Biochemist: How does a small protein grip a site made mostly of loops, where hydrophobic side chains lie among positive charges and exposed backbone? That is the problem posed by this DUF4468 domain-containing protein from Alistipes.

The target is: MKKLVLVTLFLFSLPYFAYCQYFELTPSGMKSLIEPEGADYLVLNFPDKSQSELFDAAHDYVVSSFNSAKDVMSESEPNVLSLKAAMPFKLSNGFVKYDAILNYKYNILFKEGRVRVEFHLLDFIVLPTNGNVPKFSFGLVRQNISMQGVFTKQGKIIKVGGEDTKRTIEDYANRLTQGLAEAITGVANNDW

The starting 63-residue minibinder is: MIKVELKSKKGNLYEIQIDDGVARVYSKDPETGKPTNQVFHIDVEDDEIEEVIKFFKKEFSKL

Folding the sequences together gives this model.
């Protein structure tokens, strides 16, 4: 009786530590942590759902999750849903914080019982400041001295701020993908 | 460590410090002459040091 109670409590604690890591940011772009050989996509399996059901669920997720989704979304129903959108973020550069934007493309491709997901970085924009500081450009790989980055040309993380930027982009892409998966399974709708 | 001073068009004083693969720019207190806040930084390779100093002089002189 006491051993059964302890096992029950242990089982209920495990879900709070499990979460899905879908993507990792590398010098060559966003790569799957799930698919082999560093694929630039991942496949989510939903064997009990048709292609059209998958498309409709993803479409509803995007419409509900993005302001003016029709302005950022393109589609070829029921095969493809493509989102061209912006992620705002902060860059710290010494005492000054800069507002920045990552423009990205999020592709969702549908087949019977599965979806393929891709997260493509398009460009970075560093917004003007009110401060007395120089302008600079930003990119995934720092190409020259007038540019900041996440990685060096040698594929090392930039010493100052590189890890924070890398994690910010990864967290965004992973939360977007987790939200998609939950919308398809209906988990988010059932929590209320 | 490499240190380079510069002055902007508006008369603001700055100091470039290059150490351990990072170039940093500090503002300077005009009364004490000492560095205060770090206002900018960038990673730098050894073969980029002269180019980075020229870049900072150009960009901060506009301020």
């Amino acid at each position: 009786m006491k051993k059964l109670v302890l096992v029950t409590l242990f089982l209920f604690s495990l879900p709070y530590f499990a979460y899905c890591q879908y993507f990792e940011l590398t010098p060559s772009g966003m790569k799957s942590l799930i698919e082999p050989e560093g694929a630039d996509y991942l496949v989510l399996n939903f064997p009990d759902k048709s292609q059209s059901e998958l498309f409709d669920a993803a479409h509803d997720y995007v419409v509900s999750s993005f302001n003016s989704a029709k302005d950022v979304m393109s589609e070829s129903e029921p095969n493809v849903l493509s989102l061209k959108a912006a992620m705002p973020f902060k860059l710290s550069n010494g005492f000054v914080k800069y507002d920045a934007i990552l423009n990205y493309k999020y592709n969702i491709l549908f087949k019977e019982g599965r979806v393929r997901v891709e997260f493509h970085l398009l460009d970075f924009i560093v917004l003007p400041t009110n401060g007395n500081v120089p302008k600079f450009s930003f990119g995934l790989v720092r190409q020259n001295i007038s540019m900041q980055g996440v990685f060096t040309k040698q594929g090392k993380i930039i010493k100052v701020g590189g890890e924070d930027t890398k994690r910010t982009i990864e967290d965004y892409a992973n939360r977007l993908t987790q939200g998609l998966a939950e919308a398809i399974t209906g988990v988010a709708n059932n929590d209320w | 460590m490499i240190k380079v001073e510069l002055k902007s068009k508006k008369g603001n004083l700055y100091e470039i410090q290059i150490d351990d693969g990072v170039a940093r720019v500090y503002s300077k207190d005009p009364e004490t002459g000492k560095p205060t806040n770090q206002v900018f930084h960038i990673d730098v390779e050894d073969d980029e040091i002269e180019e980075v100093i020229k870049f900072f002089k150009k960009e901060f002189s506009k301020l």

Structural biologist: The structures and binding effects are all computed, and none has been tested experimentally.

Biochemist: Start with E45->T. The binder's E45, in a loop, only grazes target Q154. Is that a predicted gain, loss or wash?

Structural biologist: A loss. The variant has no reliable bound pose, which so marginal a contact doesn't explain.

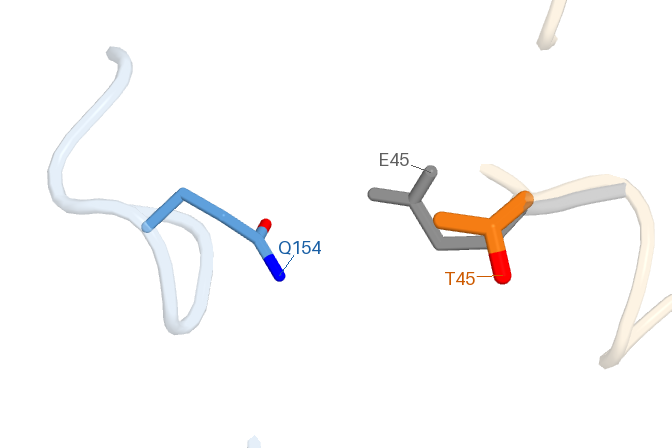
E45->T overlaid on the earlier pose near target Q154, with the old side chain gray, the new one orange and target residues blue. The close-ups each come from a single predicted structure, whose polar contacts are dashed; a bond that most other predictions lack is treated as absent in the text.

Biochemist: Binder D43, on strand 4, lies against target I158 and K159, hydrogen-bonds to K159's backbone, and bonds to R142 through its own backbone. Would D43->M be expected to bind less well?

Structural biologist: Yes, less well, with no convincing placement. Methionine probably cannot replace the short carboxylate as a partner for the target's backbone.

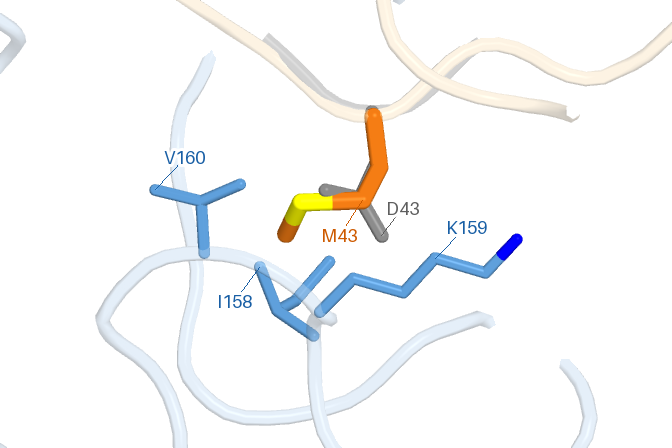
D43->M overlaid on the earlier pose, with target I158, K159 and V160.

Biochemist: This round combines V22->Y, I42->G, E48->M and L63->I. On the binder's strands, V22 touches target K159 and V160, and I42 touches target R142, I145 and Q148. Helical E48 meets target R142 and I145, and terminal L63 meets target N132 and V133. Is the set bad news for predicted binding?

Structural biologist: Yes, it is, and no dependable pose emerges. Losing a packing side chain or a charge could matter, but the mutations can't be judged separately.

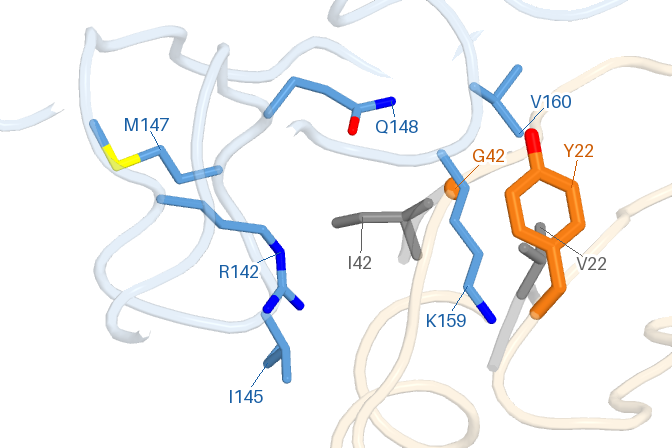
I42->G and V22->Y overlaid on the earlier pose, with target R142, I145, Q148, K159 and V160.

Biochemist: R24->K changes a strand 3 residue that just brushes target V160. Summarise the consequence.

Structural biologist: Predicted binding is about unaltered. Lysine makes no lasting contact, suggesting a peripheral position. The starting design remains the current lead.

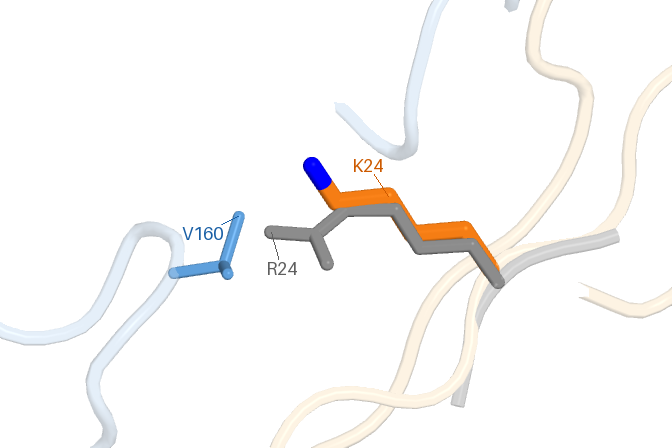
R24->K beside target V160.

Biochemist: Binder H41, on strand 4, hydrogen-bonds with target N93, G94 and Q148 and rests against N93 and V160. Assume H41->M is introduced. Is binding predicted to drop?

Structural biologist: No, it's predicted to rise, and this becomes the current lead. M41 keeps the backbone bond to target N93 and packs against G94 and V160, though binder I42 loses target I145. A flexible, nonpolar chain may fit here well enough to outweigh the lost hydrogen bonds.

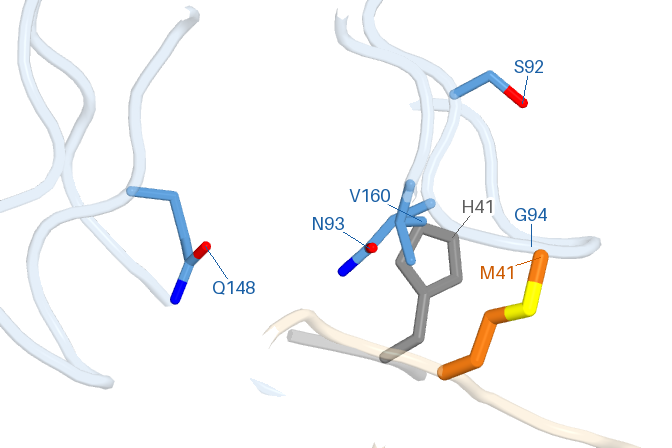
H41->M among target N93, G94, Q148 and V160.

Biochemist: E48, on the binder's helix, forms a salt bridge with target R142 and leans on I145. Would E48->I outcompete the current lead?

Structural biologist: No, it is predicted to lose by a wide margin, with no trustworthy pose. Isoleucine cannot pair with arginine's charge, which is the likely cost.

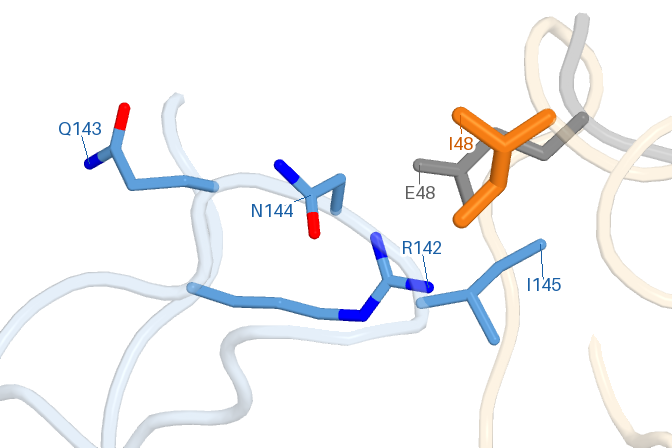
E48->I overlaid on the earlier pose, with target R142, Q143, N144 and I145.

Biochemist: A quick check on I42->W, where the strand 4 isoleucine now touches target Q148. Gain, loss or wash?

Structural biologist: A predicted gain, and it is carried forward. W42 reaches target F136, M147 and Q148 and hydrogen-bonds to I145's backbone. The indole seems to fill more space while offering a polar NH. Binder E59 also gains a bond to target K135's backbone, although binder E48 loses its salt bridge.

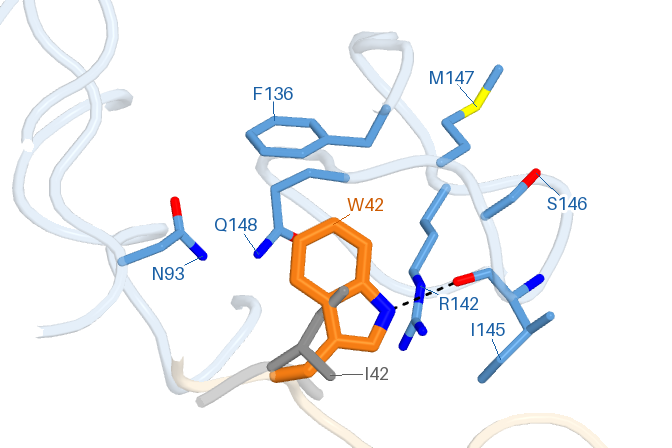
I42->W with target F136, I145, M147 and Q148.

Biochemist: Binder L13, on strand 2, has no persistent target contact. Would L13->K bind less well than the current lead?

Structural biologist: Yes, by prediction, so the lead is unchanged. K13 makes no steady contact either. Binder E59 loses its bond to target K135, but any link is indirect and unclear.

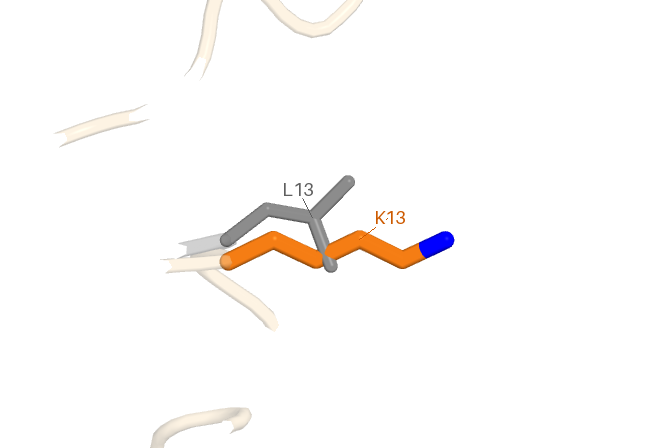
L13->K, with no target residue close enough to draw.

Biochemist: Now take L13->K together with Q38->L, V52->A and S61->A. Binder loop residue Q38 pairs backbone to backbone with target F95. On the helix, V52 touches target I145, while S61, like L13, has no regular partner. Is this bad news?

Structural biologist: No, it's good news for predicted binding, and all four enter the current lead. L38 keeps the backbone pairing and adds packing against target G94, and A52 still touches target I145. Binder E48 regains its salt bridge, while binder F40 and E59 lose target Y98 and K135, respectively. Since L13->K alone is unfavorable, the benefit probably involves the others, but none can be singled out.

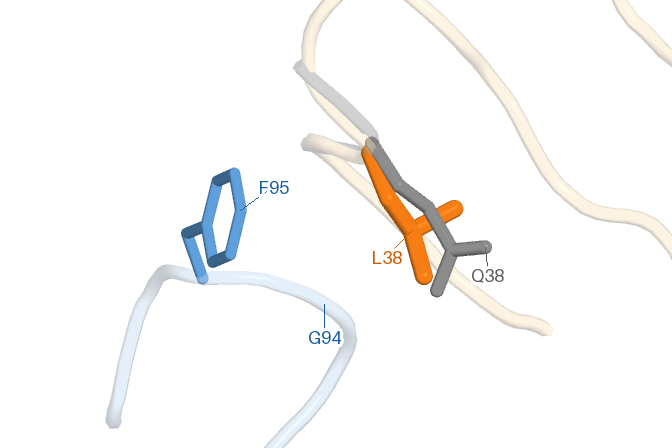
Q38->L beside target G94 and F95.

Biochemist: Binder F40, on strand 4, nestles against target N93, P134 and F136. Sum up the effect of F40->Y.

Structural biologist: Reduced binding, as modelled. Y40 keeps target N93 and P134 but trades F136 for Y98. The hydroxyl may push the ring out of its preferred nonpolar seat, and F40 stays.

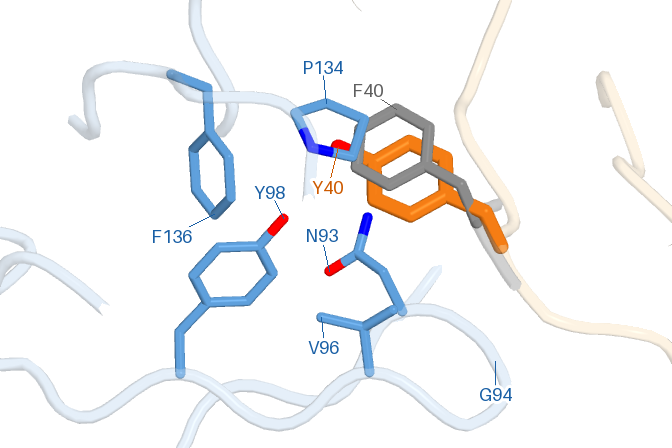
F40->Y among target N93, Y98, P134 and F136.

Biochemist: Suppose I16->V is made, at a strand 2 position with no stable target contact. Is binding predicted to fall?

Structural biologist: No, to rise, so V16 joins the current lead. It also lacks a steady partner on the target, so the contacts don't explain the gain.

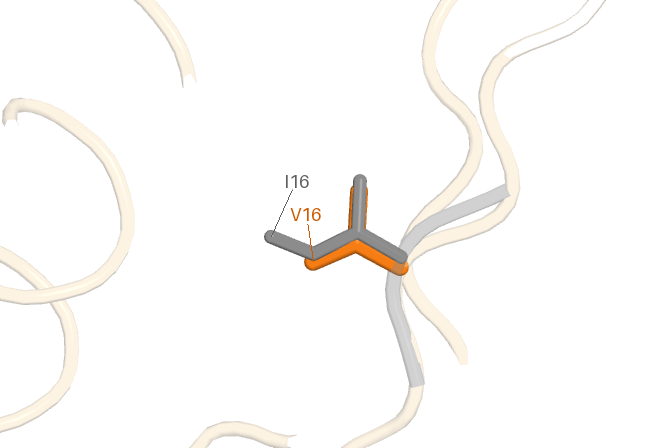
I16->V, with no target residue near enough to show.

Biochemist: Consider V39->Q, D43->Y, A52->S and F55->I. On strand 4, V39 skims target N93, V96 and V133, and D43 now bonds to the backbones of target K159 and V160. On the helix, A52 touches target I145 and F55 touches target S146. Would this variant outcompete the current lead?

Structural biologist: No, it is expected to lose badly. Y43 gives up both those bonds, and binder F40 loses target N93 and P134. Q39 only grazes the target, while S52 and I55 touch target I145. Replacing the aspartate is a plausible cause, though it isn't isolated here.

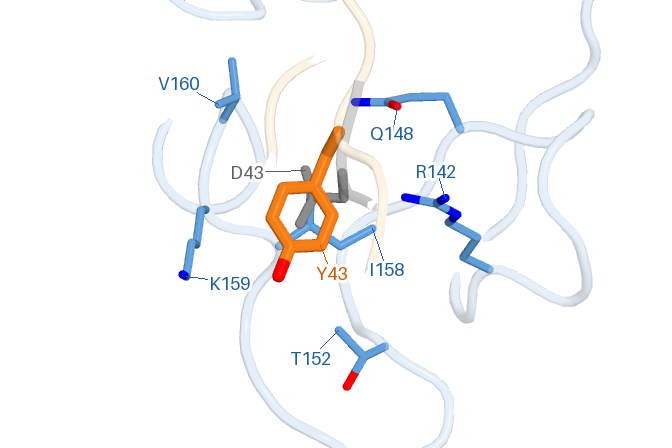
D43->Y with target R142, I158, K159 and V160.

Biochemist: D43->E alone keeps the charge facing the backbones of target K159 and V160. Gain, loss or wash?

Structural biologist: A large predicted loss. E43 keeps the bond to target K159 but not to V160. Binder E48 also slips off target I145, though binder V22 and F55 gain packing. Charge apparently isn't enough, and this loop seems to need aspartate's shorter reach.

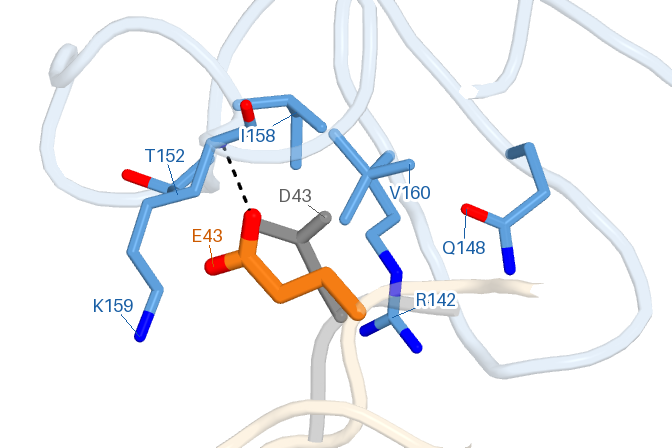
D43->E with target R142, I158, K159 and V160.

Biochemist: A52->I enlarges the helix residue resting on target I145. Would it bind less well?

Structural biologist: Yes, less well in the prediction. I52 still touches target I145 and some packing is added elsewhere, but binder F40 loses target N93. The extra bulk may nudge the interface out of alignment, and A52 is kept.

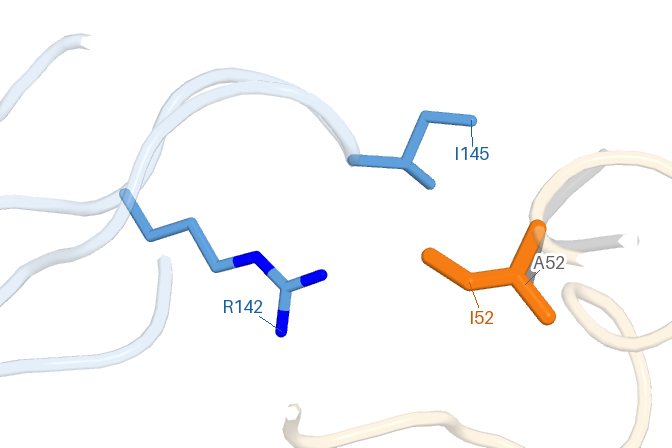
A52->I near target R142 and I145.

Biochemist: E48->K reverses the charge of the helix residue that pairs with target R142 and touches I145. Is that bad news?

Structural biologist: Yes, predicted binding weakens. K48 holds neither contact, probably because arginine repels it, and new packing by binder V22, F40 and M41 doesn't compensate.

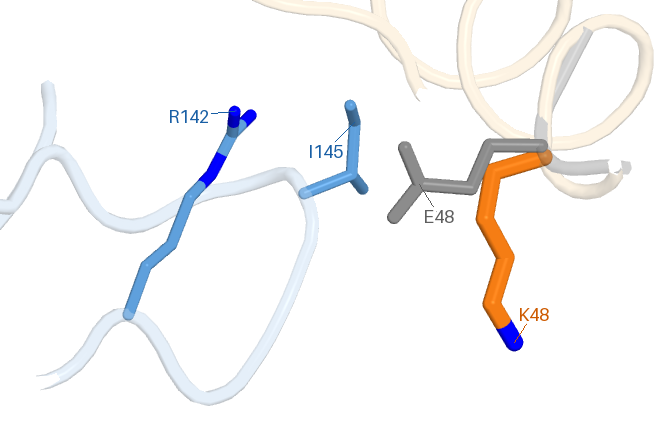
E48->K near target R142 and I145.

Biochemist: Take D20->N, F40->P, D43->P and E59->I. Loop residue D20 bonds through its backbone to target K159, and helical E59 touches target P134. F40 sits against target N93, P134 and F136, and D43 holds target R142 and I158 through V160. Summarise the consequence.

Structural biologist: Greatly reduced predicted binding, and the pose shifts. N20 disengages, P40 keeps only target N93, and P43 loses the bonds to target K159 and V160. I59 still meets target P134, but binder W42 leaves target M147 and Q148. Two prolines probably distort strand 4, though no single mutation can be blamed.

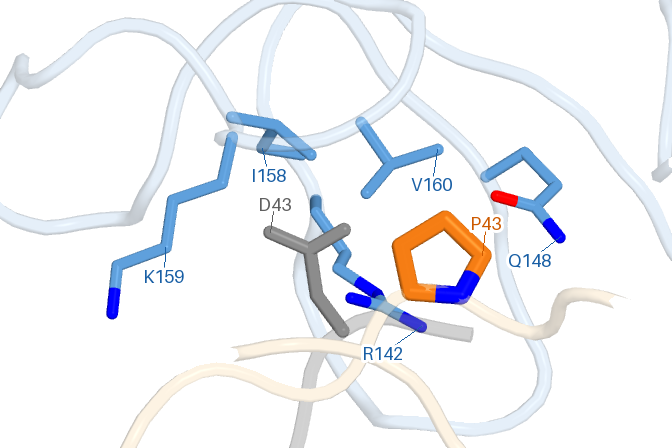
D43->P with target R142, Q148, I158, K159 and V160.

Biochemist: Which design comes out best overall?

Structural biologist: The one carrying L13->K, I16->V, Q38->L, H41->M, I42->W, V52->A and S61->A. It is predicted to bind far better than the start, with a confidently modelled interface.

Its sequence is: MIKVELKSKKGNKYEVQIDDGVARVYSKDPETGKPTNLVFMWDVEDDEIEEAIKFFKKEFAKL

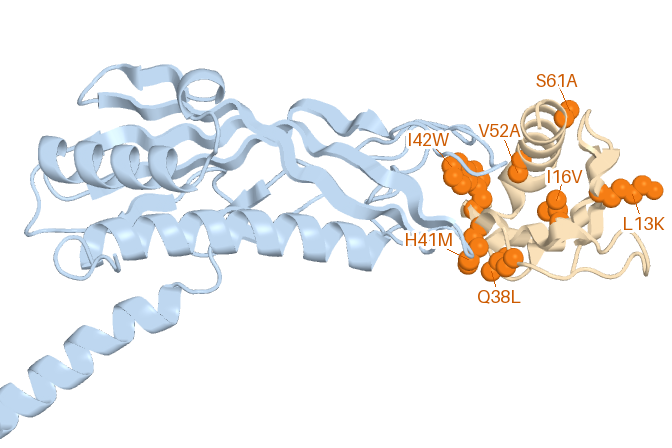
The final complex, with the target pale blue, the binder pale orange and side chains that differ from the start as orange spheres.

Biochemist: So what does this target want from a binder?

Structural biologist: The predictions favor an interface centered on binder strand 4. That means phenylalanine at 40 against target P134 and F136, methionine at 41 against target G94 and V160, tryptophan at 42 against target F136, M147 and Q148, and aspartate at 43 for the backbones of target K159 and V160.

Around that strand, they favor glutamate at 48 facing target R142 and alanine over isoleucine at 52, while the backbone at 38 pairs with target F95. They argue against longer side chains at 43, even acidic ones, a hydroxyl on the ring at 40, a hydrophobic or positive residue at 48, and probably prolines in strand 4.